# Shaping a nanobody interface against an ArsR family regulator

The target is an ArsR family transcriptional regulator from Bacillota.

Target sequence: MWRNIGGVSVKKTLAITKALADENRLRIIMMVKDREACVCQIVEVIGNAPSTVSKHLSILKAAGLLDSYKQGRWIYYHRPARPSTAVEMALNFVFDSLKDSEVIAQDRLVGKVVCEQDPEELTKWQRER

Starting nanobody, numbered sequentially rather than by an antibody scheme: QVQLVESGGGLVQPGRSLRLSCAASGYTVSDSSMAWYRQAPGKQRELVASIFITGVTDYADSVKGRFTISRDNGKNTVYLQMNSLKPEDTAVYYCNVFFNDYWGQGTQVTVSS

Predicted complex (target, then binder):
């Protein structure tokens, strides 16, 4: 039976739209548009608690809007390498809609500095504050 | 601005090897994830191999075990070593920053007996 394999369904589409319905998840999508980031880097830019950021990442990954890999003990998140057609269309909508957003521009400036830092040192600093 | 120039393509027999090079200018190849894409006639461009900032690599299933992506930061160059080439590997190959919308002319690889 070849139905539902690789096809678009109402449930899959709903998961995508629900995942996009959050300001911070949209910011995370834009943050990883051009480069990978680990949780501590995303926390530093977004300003949410680490557990909240981890929940956002889980929701985005479950909808296919992000992927991840491990390097050592760190998990790095990035845009999906081989998105479904529905995910690709959704990501392009977000990228195009937010390309001139001042919030995204601010996030990019902070992100340039944050992504140059050692994740180990950044995590220590975050724990102290 | 940023230029990425692919080279090393050619006509080869099945089973042979080629190494593609992607020389970057106006951009440092270690600053982002880099990738090789290919496009066969009448088909969509597909991601073949990627190398993340950390050095972690990923490959399409059709090339896994045969192709190796690598990066030489001193030469500001990304490579694709293609072994055990098959006629199905015939395509124009492009190097790019991961998911960038700007594309060069690429380099043609033709695998034919």
């Amino acid at each position: 039976m070849w139905r539902n394999i690789g096809g678009v369904s109402v449930k899959k589409t709903l998961a995508i739209t629900k995942a996009l319905a959050d300001e911070n998840r949209l910011r995370i999508i834009m943050m990883v548009k051009d480069r990978e980031a680990c949780v501590c880097q995303i926390v530093e830019v977004i300003g949410n608690a680490p557990s909240t950021v981890s929940k956002h990442l889980s929701i985005l990954k479950a909808a296919g809007l992000l992927d991840s890999y491990k390097q050592g003990r760190w998990i790095y998140y990035h845009r999906p390498a081989r998105p479904s057609t529905a995910v690709e269309m959704a990501l392009n909508f977000v990228f195009d809609s937010l390309k001139d957003s001042e919030v995204i521009a601010q996030d990019r400036l902070v992100g340039k500095v944050v992504c140059e830092q050692d994740p180990e040192e950044l995590t220590k600093w975050q724990r102290e504050r | 601005q940023v230029q990425l120039v692919e080279s090393g393509g050619g006509l080869v027999q099945p089973g042979r090897s080629l190494r593609l090079s992607c020389a970057a200018s106006g951009y440092t190849v270690s600053d982002s994830s880099m990738a090789w894409y290919r496009q066969a006639p009448g088909k969509q461009r597909e991601l073949v191999a990627s190398i993340f900032i950390t050095g972690v690599t990923d490959y399409a299933d059709s090339v896994k075990g045969r192709f190796t992506i690598s990066r030489d930061n001193g030469k500001n160059t990304v490579y694709l070593q293609m072994n055990s080439l098959k006629p199905e590997d015939t395509a124009v190959y492009y190097c790019n920053v991961f998911f960038n919308d700007y594309w060069g002319q690429g380099t043609q690889v033709t695998v034919s007996s």

All structures and outcomes described here are computed predictions, and none has been tested by experiment.

## Binder loops facing target E36 and H78 to A81

The first step is F99W in the binder's CDR3, where phenylalanine rests against target R79 and A81. For this variant, predicted affinity rises relative to the starting nanobody, and it becomes the working design. The tryptophan keeps target R79 and exchanges A81 for H78, which suggests that the larger indole reaches a surface the phenyl ring cannot.

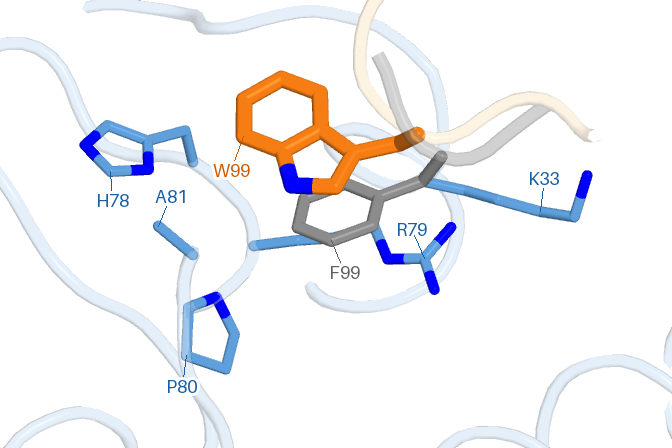
F99W beside target H78, R79 and A81, with the old side chain in gray, the new one in orange and target residues in blue. The close-ups each come from a single predicted structure, whose polar contacts are dashed; some don't hold up in repeat predictions, and the text doesn't count them.

In CDR2, I53L replaces an isoleucine that lies against target E36 and shares a backbone hydrogen bond with it. The swap is predicted to be roughly binding-neutral, so I53 stays. Leucine preserves both interactions, probably because it is similar in size and the backbone bond needs no particular side chain.

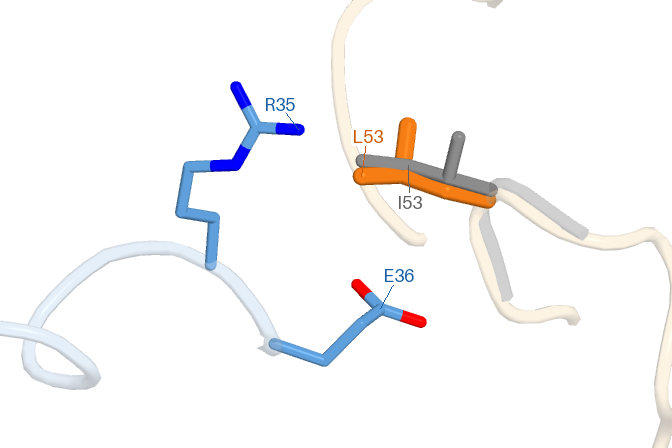
I53L next to target R35 and E36.

S33G removes the CDR1 hydroxyl that hydrogen-bonds to target E36. The variant is expected to bind less strongly than the working design and is set aside. Glycine hardly reaches the glutamate, and the likely cost is the loss of a donor for its carboxylate.

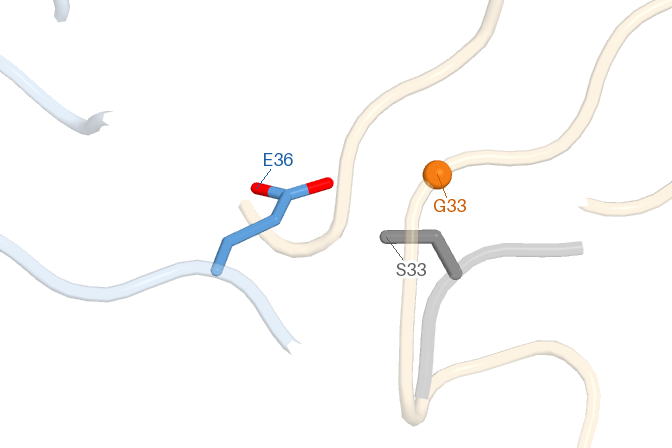
S33G opposite target E36.

F98W enlarges the CDR3 ring that sits against target A81. Checked in silico, it looks like an upgrade, and it joins the working design. The partner is still target A81, so no new contact explains the gain, although a broader ring may cover the small alanine more fully.

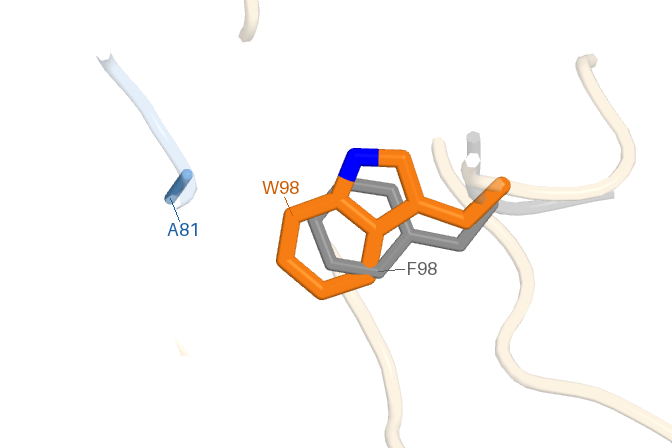
F98W beside target A81.

S33L puts a hydrophobic side chain in place of the serine bonded to target E36. Introducing it is predicted to lower binding sharply, and serine is retained. The leucine only grazes target D34, E36 and H78, and other contacts shift. Binder T54 gains a backbone hydrogen bond with target E36, binder W98 meets target R79, and binder W99 leaves that arginine for target D34. These additions apparently cannot offset the lost serine bond and the extra bulk beside a charged group.

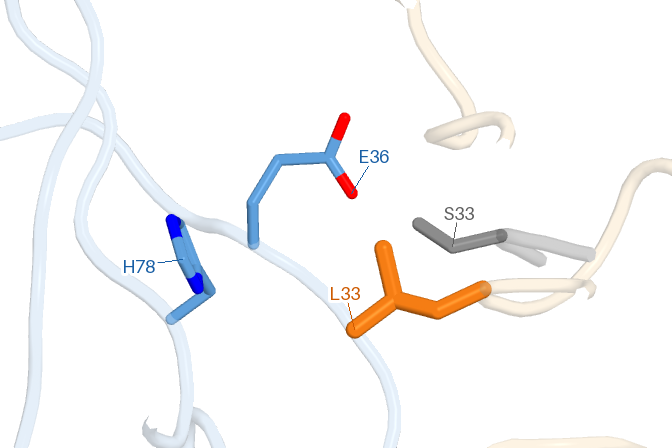
S33L with target E36 and H78.

## CDR2 and the target's strands and loops

F52A removes the binder ring that lies across target E36, Y69 and H78. Computed affinity falls steeply relative to the working design, which keeps F52. No reliable bound arrangement emerges for the variant, plausibly because a methyl group cannot span the surface between the target's loop and strands.

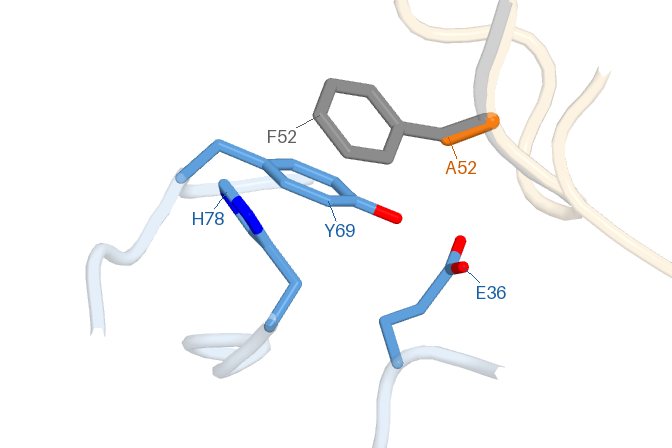
F52A overlaid on the earlier design's pose, with target E36, Y69 and H78.

The next step, V56P, changes a CDR2 valine that contacts target Y69 and Q71. It is a predicted gain for binding and is carried forward. Proline touches the same residues, so the contacts leave the result unexplained. One possibility is that its ring holds the backbone in a shape suited to the target strand.

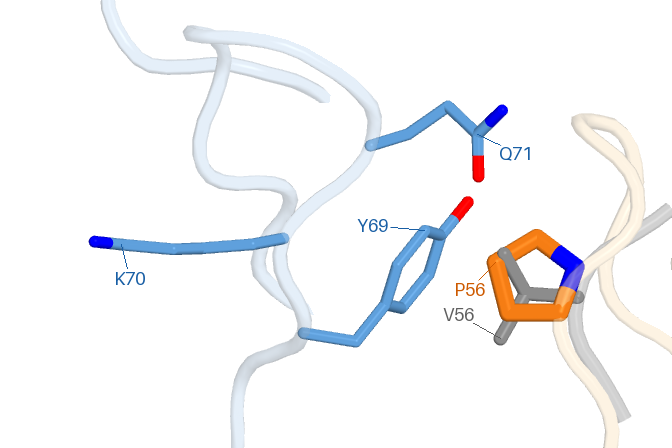
V56P alongside target Y69, K70 and Q71.

F52I substitutes a branched aliphatic group for the ring on target E36, Y69 and H78. The variant is expected to bind far less strongly and is dropped. It cannot be placed on the target with confidence. Together with the alanine result, this suggests that the site needs a broad, flat face and that hydrophobicity alone is insufficient.

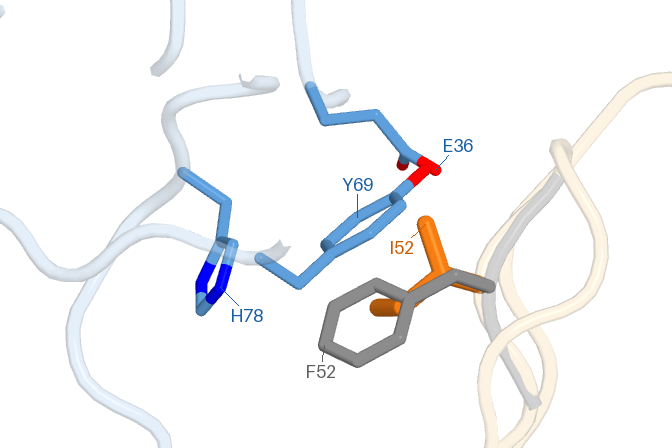
F52I superimposed on the earlier design's pose, with target E36, Y69 and H78.

Y59I alters a CDR2 tyrosine that only brushes target R82. In silico it looks like a wash, and Y59 remains. Isoleucine is just as marginal to the arginine, so this position probably contributes little with either residue.

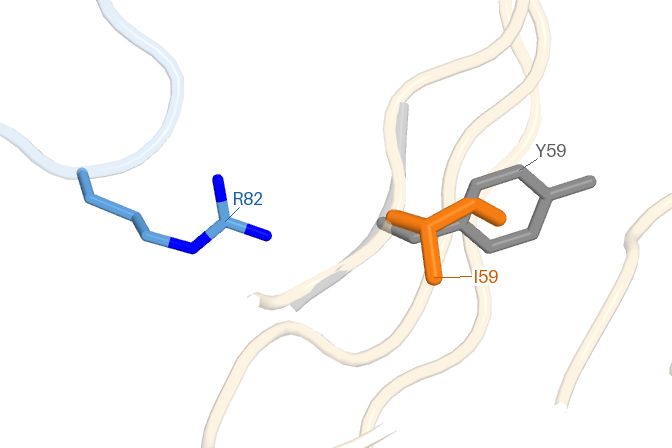
Y59I near target R82.

I53F brings an aromatic ring to the binder position that contacts target R35 and E36 and shares a backbone hydrogen bond with the latter. Introducing it is expected to lower binding greatly, so it is not adopted. The variant has no well-defined bound pose. Since leucine is tolerated here, the likely difficulty is the size and rigidity of the ring.

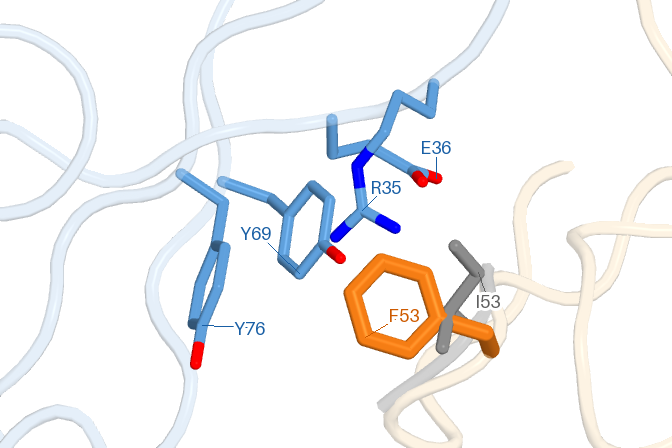
I53F among target R35, E36, Y69 and Y76.

## CDR3 against target H78 and R79

W99V places a small branched residue where the binder's indole lies on target H78 and R79. Modelled affinity falls far below that of the working design, and the swap is discarded. The binding geometry becomes uncertain, presumably because valine is too short to cover this patch.

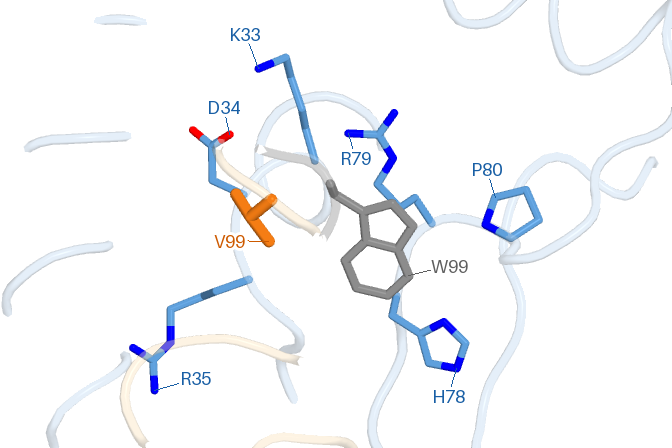
W99V with the target surface around D34, H78 and R79.

W99M replaces the same indole on target H78 and R79 with a long, flexible side chain. This is a large predicted loss for binding, and W99 stays. Again no dependable complex results, which suggests that length cannot stand in for a rigid ring surface.

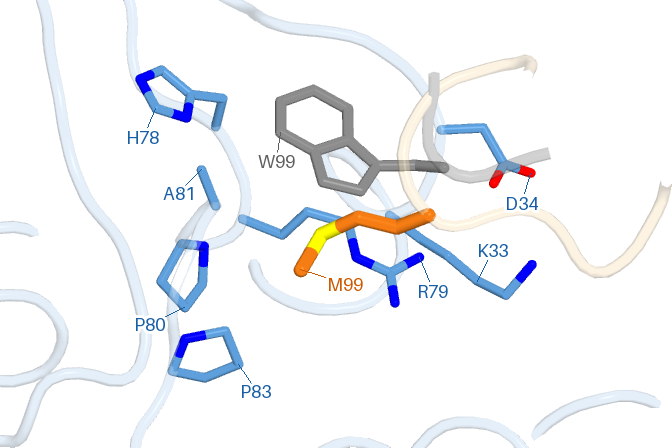
W99M with target H78, R79 and their neighbours.

W99Y offers target H78 and R79 a phenol in place of the indole. The variant is predicted to bind much less strongly and is not kept. Tyrosine still lies against target R79 and even hydrogen-bonds to its backbone, but it misses H78. Of the residues tried here, only tryptophan is seen to engage that target histidine, which may account for its advantage.

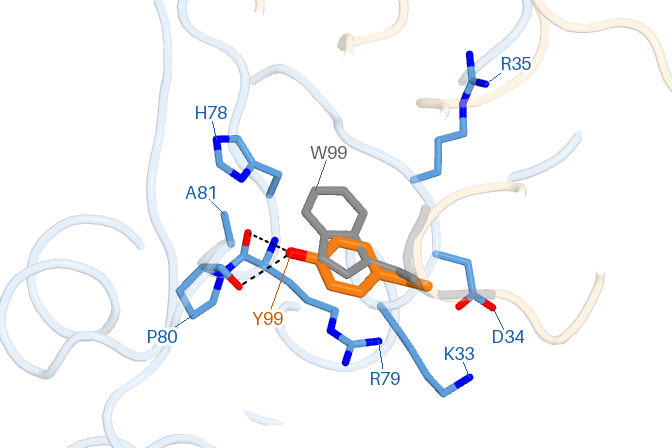
W99Y beside target residues including H78, R79 and P80.

## The target loop from D34 to E36

S33P puts proline at the CDR1 position that donates a hydrogen bond to target E36. By computation it looks like a severe downgrade, and the working design is unchanged. No convincing pose is found. Like glycine and leucine, proline lacks the hydroxyl, and it may also distort the local backbone.

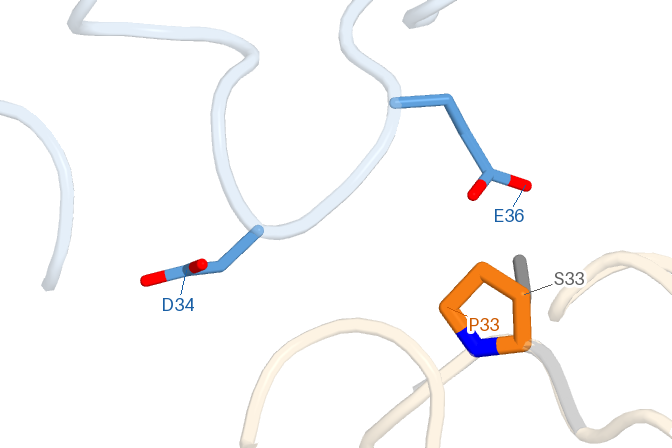
S33P laid onto the earlier design's pose, with target D34 and E36.

N100L exchanges the CDR3 amide resting against target D34 for a hydrocarbon of similar size. Introducing it is predicted to weaken binding greatly, so N100 is retained. Leucine makes no lasting contact with the target, perhaps because a nonpolar group is a poor neighbour for aspartate.

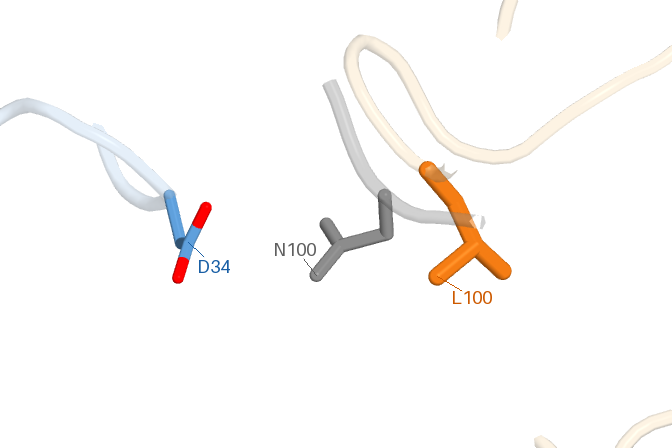
N100L opposite target D34.

N100A shortens the same asparagine beside target D34 to a methyl group. Computed affinity drops steeply relative to the working design, and this swap is also set aside. Alanine holds no stable target contact, and a new backbone hydrogen bond between binder framework residue L47 and target R82 does not compensate. With both a large and a small nonpolar residue disfavoured, the amide itself seems to matter, whether for the contact or for the shape of CDR3.

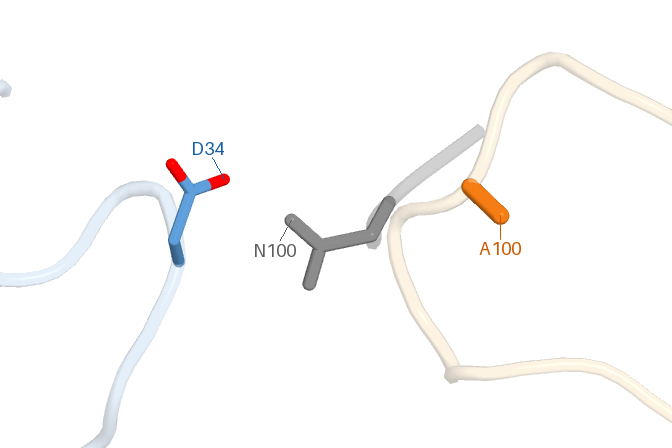
N100A opposite target D34.

D31N neutralises a CDR1 aspartate that scarcely reaches target R35. It is modelled as about binding-neutral, and D31 stays. Asparagine is equally peripheral, so the charge probably matters little. Binder N100 loses its contact with target D34 in this variant, a hint that this contact alone does not explain the sensitivity of position 100.

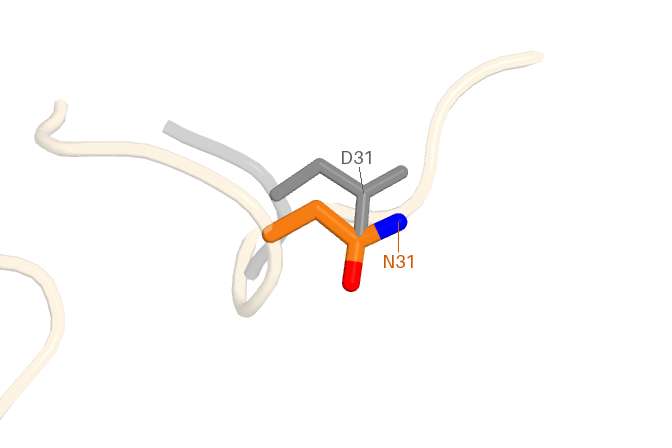
D31N, with no target residue close enough to be drawn.

## The assembled interface

The best design overall carries F99W, F98W and V56P. It is predicted to bind far better than the starting nanobody, and its modelled interface is of moderate confidence.

Final sequence: QVQLVESGGGLVQPGRSLRLSCAASGYTVSDSSMAWYRQAPGKQRELVASIFITGPTDYADSVKGRFTISRDNGKNTVYLQMNSLKPEDTAVYYCNVWWNDYWGQGTQVTVSS

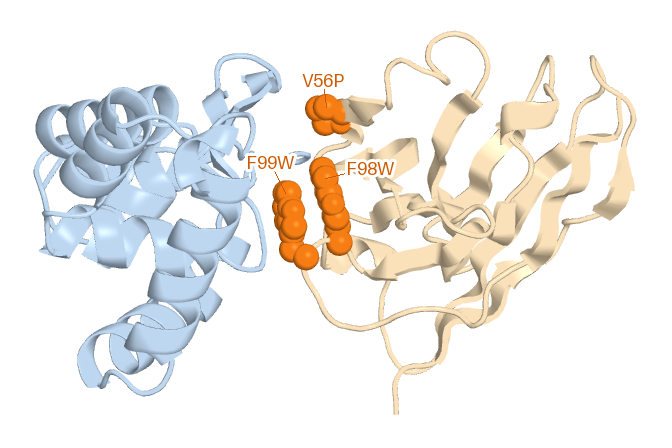
The whole final complex, with the target in pale blue, the binder in pale orange and the side chains that differ from the start as orange spheres.

The predictions favour broad aromatic side chains on the binder: F52 across target E36, Y69 and H78, W99 on target H78 and R79, and W98 over target A81. They also favour proline at binder position 56, against target Y69 and Q71. Along the target's D34 to E36 loop, the preferred binder residues are a small hydrogen-bond donor at 33 (serine), a medium aliphatic group at 53 (isoleucine or leucine) and asparagine at 100.

Binder T54 hydrogen-bonds to target Y69, binder D58 forms a salt bridge with target R82, and binder L47 lies against target A81 and R82, although no swap tests their importance. Binder positions 31 and 59 each tolerate the one swap tried. The predictions argue against shrinking the rings at binder positions 52 and 99, placing an aromatic ring at 53, or removing the polar groups at 33 and 100.